Nanobody edits against a Corynebacterium DUF4926 protein

The target was a DUF4926 domain-containing protein from Corynebacterium.

Target sequence: MPFNLFQTVRLTTDIPADESIDPPEPALSAGTTGTVVDLLDGTAYLVEFADDQGRTIALPALTEDQITRA

Starting nanobody: DVQLVESGGGLVQPGGSLRLSCAYSGSISSIIKMDWYRQAPGKERELVAGIWILRYISADSTNYADSVKGRFTISRDSAKNTVYLQMNSLKPEDTAVYYCNARVLIGLKTYAYWGQGTQVTVSS

Co-folded model of the target and the binder:
């Protein structure tokens, strides 16, 4: 696995907003940093994007192509 | 679906203690995070404490707002399907409705569920 738990990563692409959930998740721009919080079964990483108060803004499942080392 | 029920709120004097409980039920095996939030009238809902339920480590990972560090403790009893918030050294500024939040992973998406809240009032 090229990324580890609690590693800081950076988006390589924009992630669209997700209004299918509550609360809705905003769009995220390429270059935004997040933290790997789970290693999903070899298909994806669960990445937390949080605000400066530590509140989770988004928790997308991302493939290794969508993230890079920060 | 996950259902959350908070309890343990009440009126307490400054310096007192309360323990909040959040009982969770439903599709609970998919829960990956449990948080306590609070909201005072006219203010934004703020994170108080969180606990990550991570399959790769045996110990839960916890985090706290700076304003409650050293006074509040989040914990989990998986046998009782309950998350607790132990609140010590309570101050008037801790007065708020406290909400339990669960985040679940279903497929490749996460979903958040909220309880109805429990009122904590710290007043002499």
């Amino acid at each position: 696995m090229p990324f580890n738990l609690f590693q800081t990563v950076r988006l390589t692409t924009d992630i669209p907003a997700d209004e299918s959930i509550d609360p809705p998740e905003p769009a995220l721009s390429a270059g935004t940093t997040g933290t790997v919080v789970d290693l999903l079964d070899g298909t994806a990483y669960l990445v937390e994007f949080a605000d400066d108060q530590g509140r989770t803004i988004a928790l997308p499942a991302l493939t290794e192509d969508q993230i890079t080392r920060a | 679906d996950v259902q959350l029920v908070e309890s343990g709120g009440g009126l307490v004097q400054p310096g007192g203690s309360l323990r909040l409980s959040c009982a969770y039920s439903g599709s609970i095996s998919s829960i990956i995070k449990m948080d306590w939030y609070r909201q005072a009238p006219g203010k934004e809902r703020e994170l108080v404490a969180g606990i990550w339920i991570l399959r790769y480590i045996s110990a839960d990972s916890t985090n706290y707002a700076d304003s409650v560090k050293g006074r509040f403790t989040i914990s989990r009893d998986s046998a009782k399907n309950t998350v607790y918030l132990q609140m010590n050294s309570l101050k008037p500024e801790d007065t708020a409705v406290y909400y339990c939040n669960a985040r679940v992973l279903i497929g490749l998406k996460t979903y958040a569920y909220w309880g109805q809240g429990t009122q904590v009032t710290v007043s002499s």

Structures and outcomes alike were computed, not measured, with each effect derived by comparing predicted interfaces.

1. K109L+Y111F, in CDR3, was computed to be strongly unfavorable relative to the starting design, which remained the parent. In the parent, K109 formed a salt bridge with target D18 and Y111 rested against target I21. The mutant could not be placed reliably on the target, so its contacts were unknown. Losing the positive charge opposite an aspartate was a plausible cause, but it could not be separated from losing the tyrosine hydroxyl.

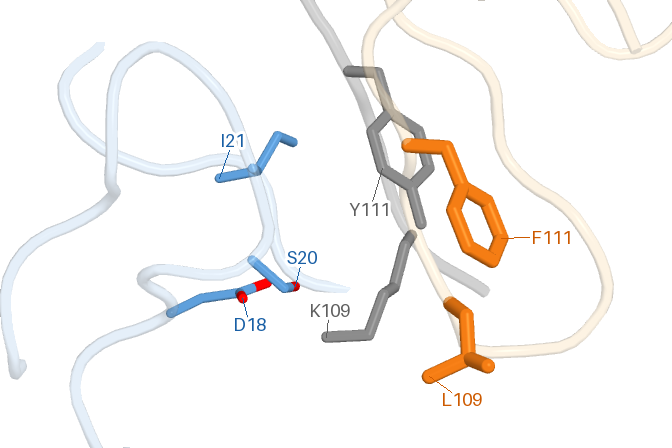
K109L+Y111F near target D18, S20 and I21, with old side chains in gray, new ones in orange and target residues in blue. Each close-up shows one of several predicted models, with close polar atoms joined by dashes; the description keeps to bonds found in a majority of the models.

2. R55F+Y56L, in CDR2, performed about as well as the parent in silico and was not kept. Binder R55 had formed a salt bridge with target D38, and both it and Y56 had hydrogen-bonded to the backbone of target L39, against which Y56 also lay. F55 found no lasting contact, and L56 only grazed target D38 and L39. Those polar contacts apparently added little net benefit.

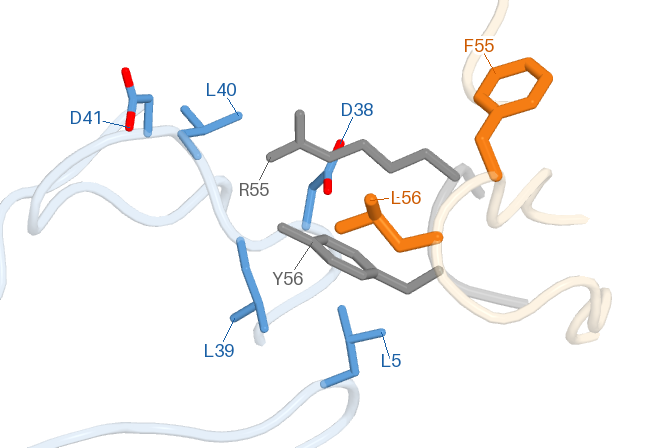
R55F+Y56L near target L5, D38, L39, L40 and D41.

3. T110A, in CDR3, was predicted to stabilize the complex, and the mutant became the parent. Alanine sat against target L59, as threonine had. The gain came despite the loss of hydrogen bonds from binder K33 to target T56 and from binder R55 to the target L39 backbone. A small nonpolar side chain probably fitted beside the leucine more easily than a branched one bearing a hydroxyl.

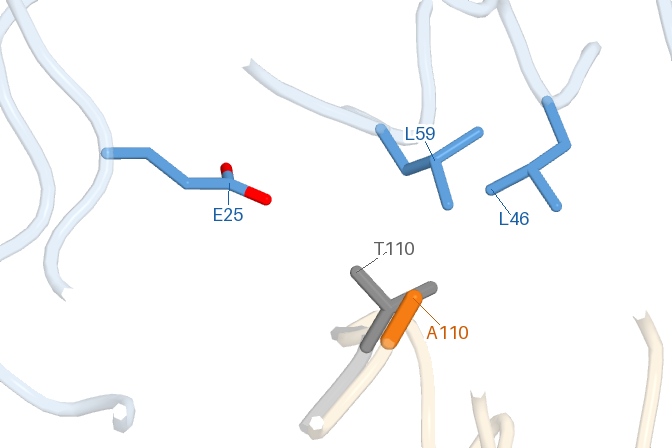
T110A near target E25, L46 and L59.

4. I32V+Y111M, in CDR1 and CDR3, underperformed the parent in silico and was dropped. I32 had only brushed target D38, L46 and L59, whereas V32 settled against L46. M111 took over the tyrosine's contact with target I21. Relative to the parent, binder R103 gained a salt bridge with target E25, and K109 gained contact with target D18. These contacts did not explain the decline.

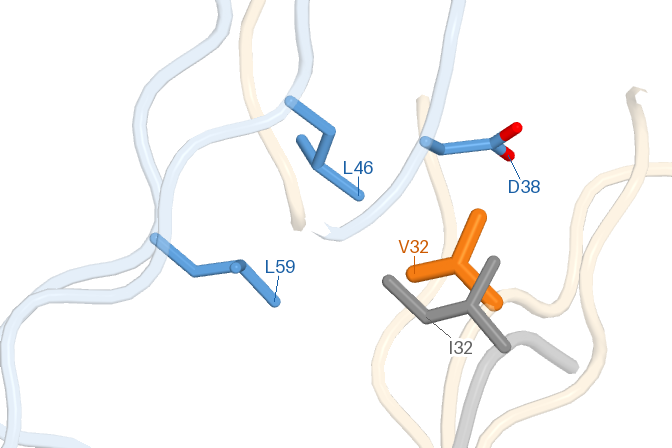
I32V near target D38, L46 and L59.

5. I32V+Y56G, in CDR1 and CDR2, was computed to be favorable, and both edits were carried forward. V32 again met target L46, while G56 gave up the tyrosine's contact with target L39. Binder R103 gained the salt bridge with target E25, and L105 came to rest on target L40. Because I32V had also appeared in the unfavorable mutant 4, Y56G was the likelier contributor, perhaps by letting the loops settle without a bulky ring.

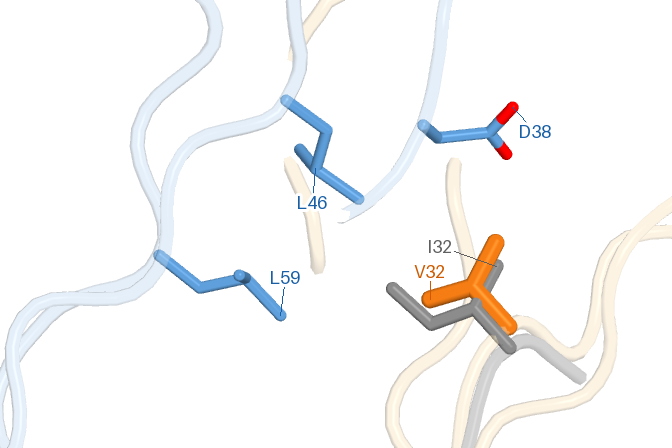
I32V with target D38, L46 and L59 alongside.

6. Y111M alone was predicted to leave stability about unchanged, so the parent was retained. Y111 had made only glancing contact with target S20, and M111 lay against target I21, a nonpolar pairing that brought no clear benefit. This mutant differed from the unfavorable mutant 4 only in having glycine at position 56, which supported crediting Y56G.

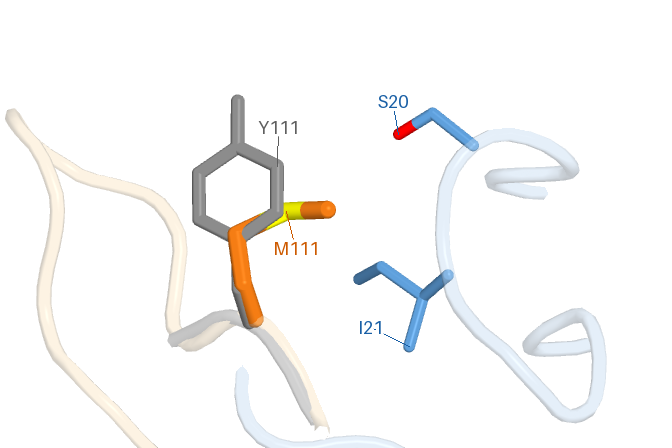
Y111M near target S20 and I21.

7. R103L, in CDR3, was predicted to destabilize the complex severely and was rejected. Arginine had paired with target E25 and lain along target L59, whereas leucine contacted target T56 instead. Binder V32, L105 and K109 lost their respective contacts with target L46, L40 and S20, and new contacts with target L5, I21 and D22 did not compensate. Arginine likely suited this spot by offering both a charged tip for the glutamate and an aliphatic stem for the leucine.

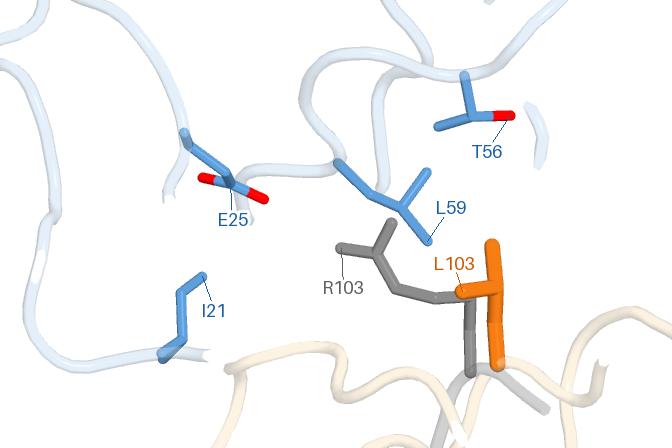
R103L near target I21, E25, T56 and L59.

8. L105Q, in CDR3, underperformed the parent by a wide margin in silico and was not kept. Q105 preserved the leucine's contact with target L40 and also reached target L46, but the nanobody shifted on the target. Framework residues Y37, E44 and R45 all lost their hold on target R55, while binder I57 met target F6 and R103 hydrogen-bonded to the target L59 backbone. A polar amide among leucines may have favored a different seating, at the expense of the framework contacts.

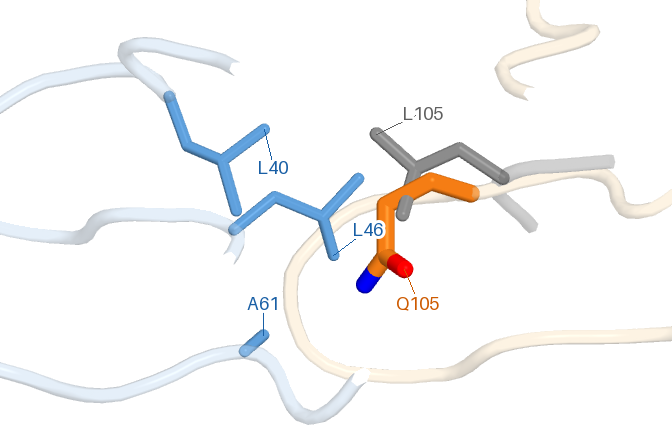
L105Q near target L40, L46 and A61.

9. The reversion A110T was computed to be strongly unfavorable, and alanine stayed. Either side chain touched target L59, but with threonine present, binder R103 gained contact with target T56 and a hydrogen bond to its backbone. The result agreed with mutant 3 and suggested that extra bulk or polarity at position 110 disturbed the fit of CDR3.

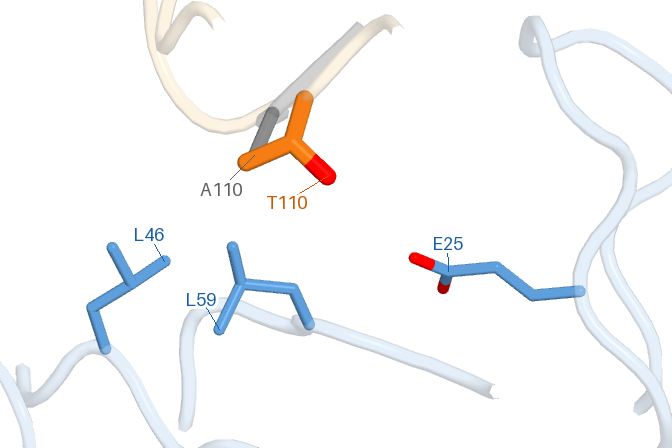
A110T near target E25, L46 and L59.

10. R103N+L108I, both in CDR3, was predicted to destabilize the complex greatly and was discarded. In the parent, R103 engaged target E25 and L59, and L108 covered target A61. No dependable arrangement emerged for the mutant. Asparagine lacks arginine's charge and reach, so a penalty at position 103 would fit mutant 7, although the differently branched isoleucine could also have contributed.

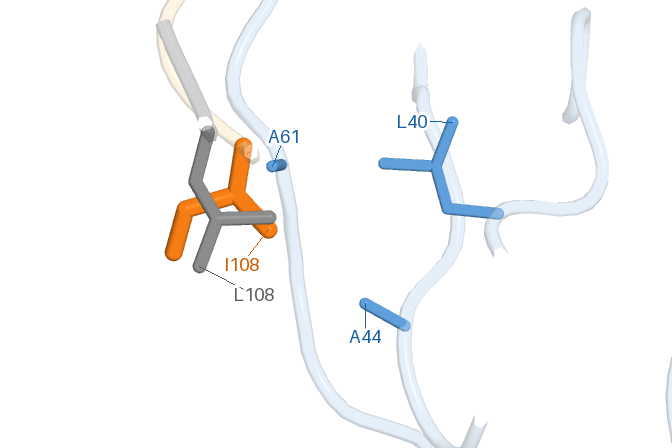
L108I laid onto the parent's pose, near target L40, A44 and A61.

11. I57Q+Y111K, in CDR2 and CDR3, heavily underperformed in silico, leaving the parent in place. Q57 met target L5 more fully than isoleucine had, and position 111 traded a faint contact with target S20 for a faint one with target D22. Binder L105 came off target L40, while R103 and A112 hydrogen-bonded to the backbone at target T56 and D22, respectively. The lost leucine contact, also seen in mutant 7, may have mattered, but neither edit was isolated.

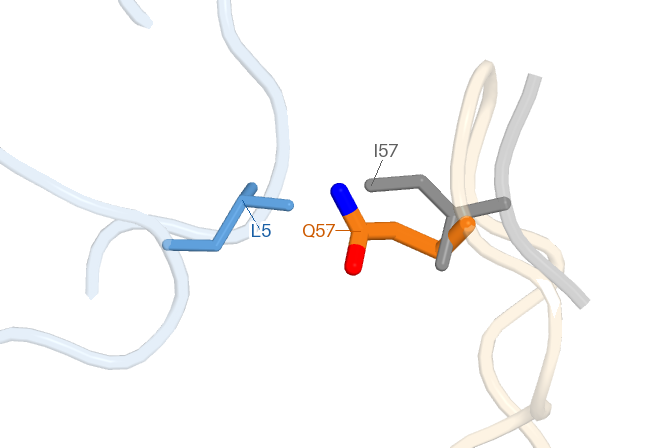
I57Q near target L5.

12. L54G+L108Q, in CDR2 and CDR3, was computed to be unfavorable and was set aside. L54 had nestled against target L5 and F6, and glycine left no persistent contact there. Q108 stayed on target A61, and binder Y111 gained contact with target I21. Each edit took a leucine away from nonpolar target surface, so either could have caused the decline.

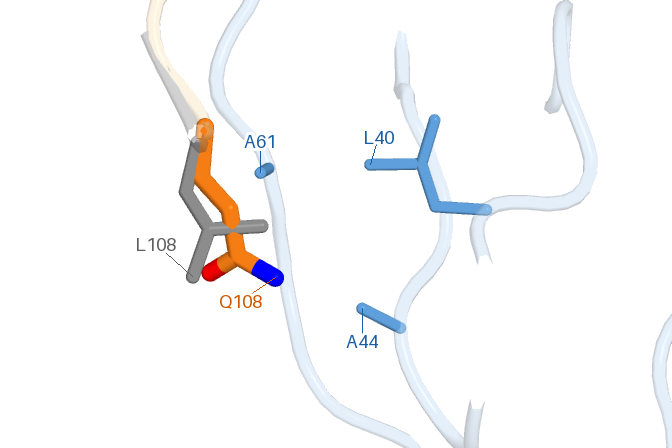
L108Q near target L40, A44 and A61.

13. I53A+Y111M, in CDR2 and CDR3, outperformed the parent in silico and replaced it. M111 lay against target I21 where tyrosine had only skimmed target S20, and binder K109 gained contact with target D18. Neither isoleucine nor alanine at position 53 touched the target consistently. Since Y111M alone had been neutral, the gain pointed to I53A, at least alongside M111. The effect was presumably indirect, perhaps through the shape of CDR2.

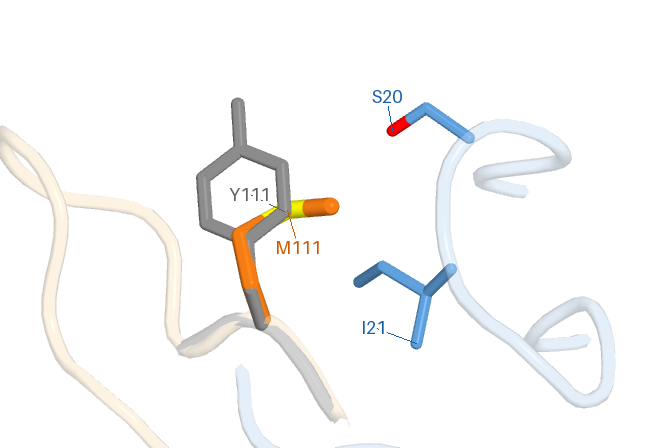
Y111M with target S20 and I21 alongside.

14. W52F+G56Y, both in CDR2, was predicted to destabilize the complex and was not adopted. W52 had spanned target V37, E48 and L59. The smaller F52 kept the first two and reached target F6, but lost L59. Where glycine had made no lasting contact, Y56 lay against target D38 and hydrogen-bonded to it and to the target L39 backbone. Either the smaller ring at position 52 or the restored tyrosine could have been responsible.

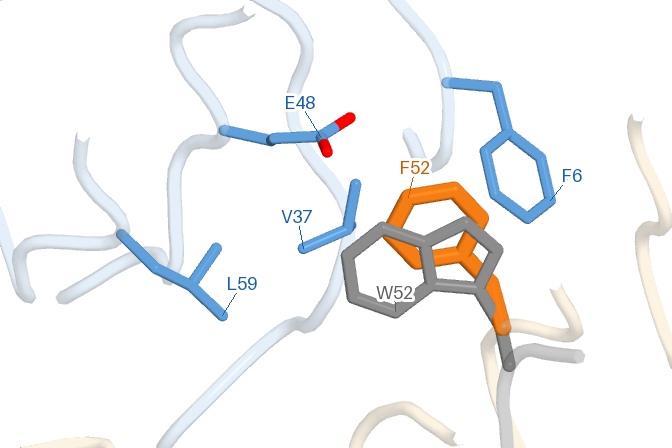
W52F near target F6, V37, E48 and L59.

15. M34I+G56Y, in CDR1 and CDR2, underperformed in silico, and the parent stood. Position 34 had no regular target contact with either side chain. Y56, unlike glycine, rested on target L39 and hydrogen-bonded to its backbone. The added contacts did not account for the result, and an internal effect of M34I could not be excluded.

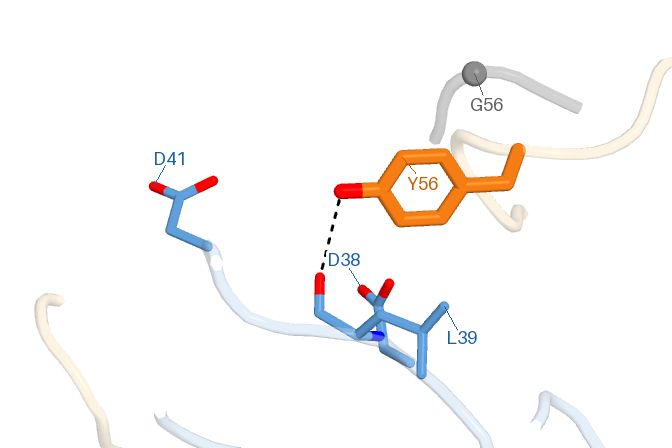
G56Y near target D38, L39 and D41.

16. G56Y+S58G, both in CDR2, was computed to be unfavorable and was not kept. Y56 added contacts with target L5, D38 and L39, including hydrogen bonds, while neither residue at position 58 engaged the target steadily. Binder A110 gained contact with target L46, but L54 came off target F6 and K109 no longer lay against target D18. Every mutant that restored Y56 had underperformed, each with a different second edit, suggesting that the tyrosine cost more in overall fit than its own contacts returned.

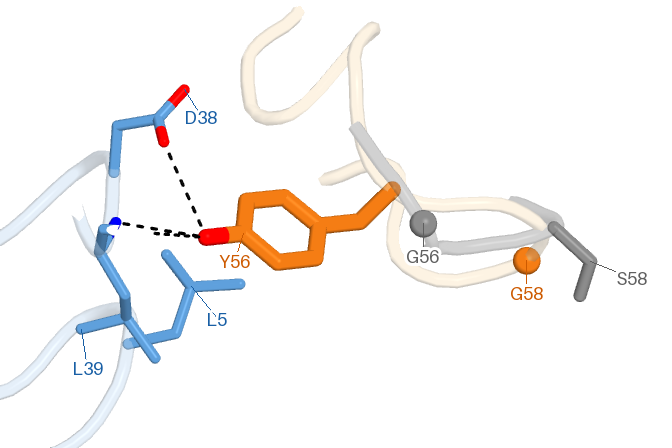
G56Y+S58G near target L5, D38 and L39.

The best design was mutant 13, carrying I32V+I53A+Y56G+A110 in place of T110, together with Y111M. It far outperformed the starting design in silico, and its interface was predicted with confidence.

Final nanobody: DVQLVESGGGLVQPGGSLRLSCAYSGSISSIVKMDWYRQAPGKERELVAGIWALRGISADSTNYADSVKGRFTISRDSAKNTVYLQMNSLKPEDTAVYYCNARVLIGLKAMAYWGQGTQVTVSS

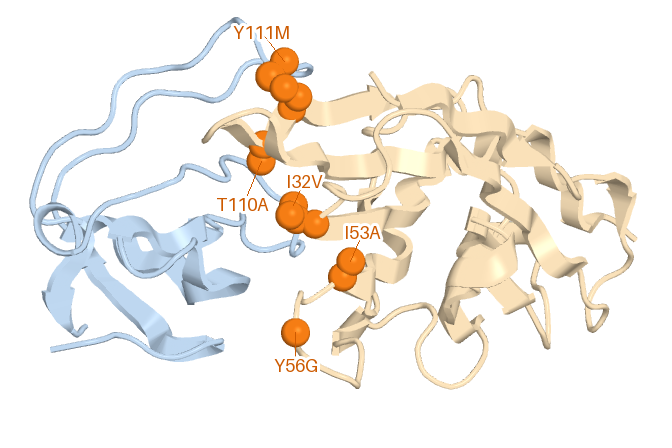
The final complex, with the target in pale blue, the binder in pale orange and side chains that differ from the start as orange spheres.

The predictions favored a binder that covered the target's nonpolar residues and set positive charges beside its acidic ones. In CDR3, the clearest preferences were arginine at 103 for target E25 and L59, leucine at 105 for target L40, and a small alanine at 110 against target L59. Binder K109 opposite target D18, L108 on target A61, L54 on target F6 and W52 across target V37, E48 and L59 also appeared worth keeping, though they were changed only in paired edits. Position 111 accepted tyrosine or methionine.

In CDR1 of the final model, V32 met target L46 and K33 paired with target E48. The framework also took part, although it was never edited: Y37, E44 and R45 held target R55, and W114 engaged target D22 and P23.

The predictions favored small residues in CDR2, alanine at 53 and glycine at 56, even though neither held the target directly. They disfavored shorter, uncharged residues at 103, glutamine at 105, threonine at 110 and tyrosine at 56. Added contacts alone were a poor guide, since several mutants gained hydrogen bonds and were still computed to be unfavorable.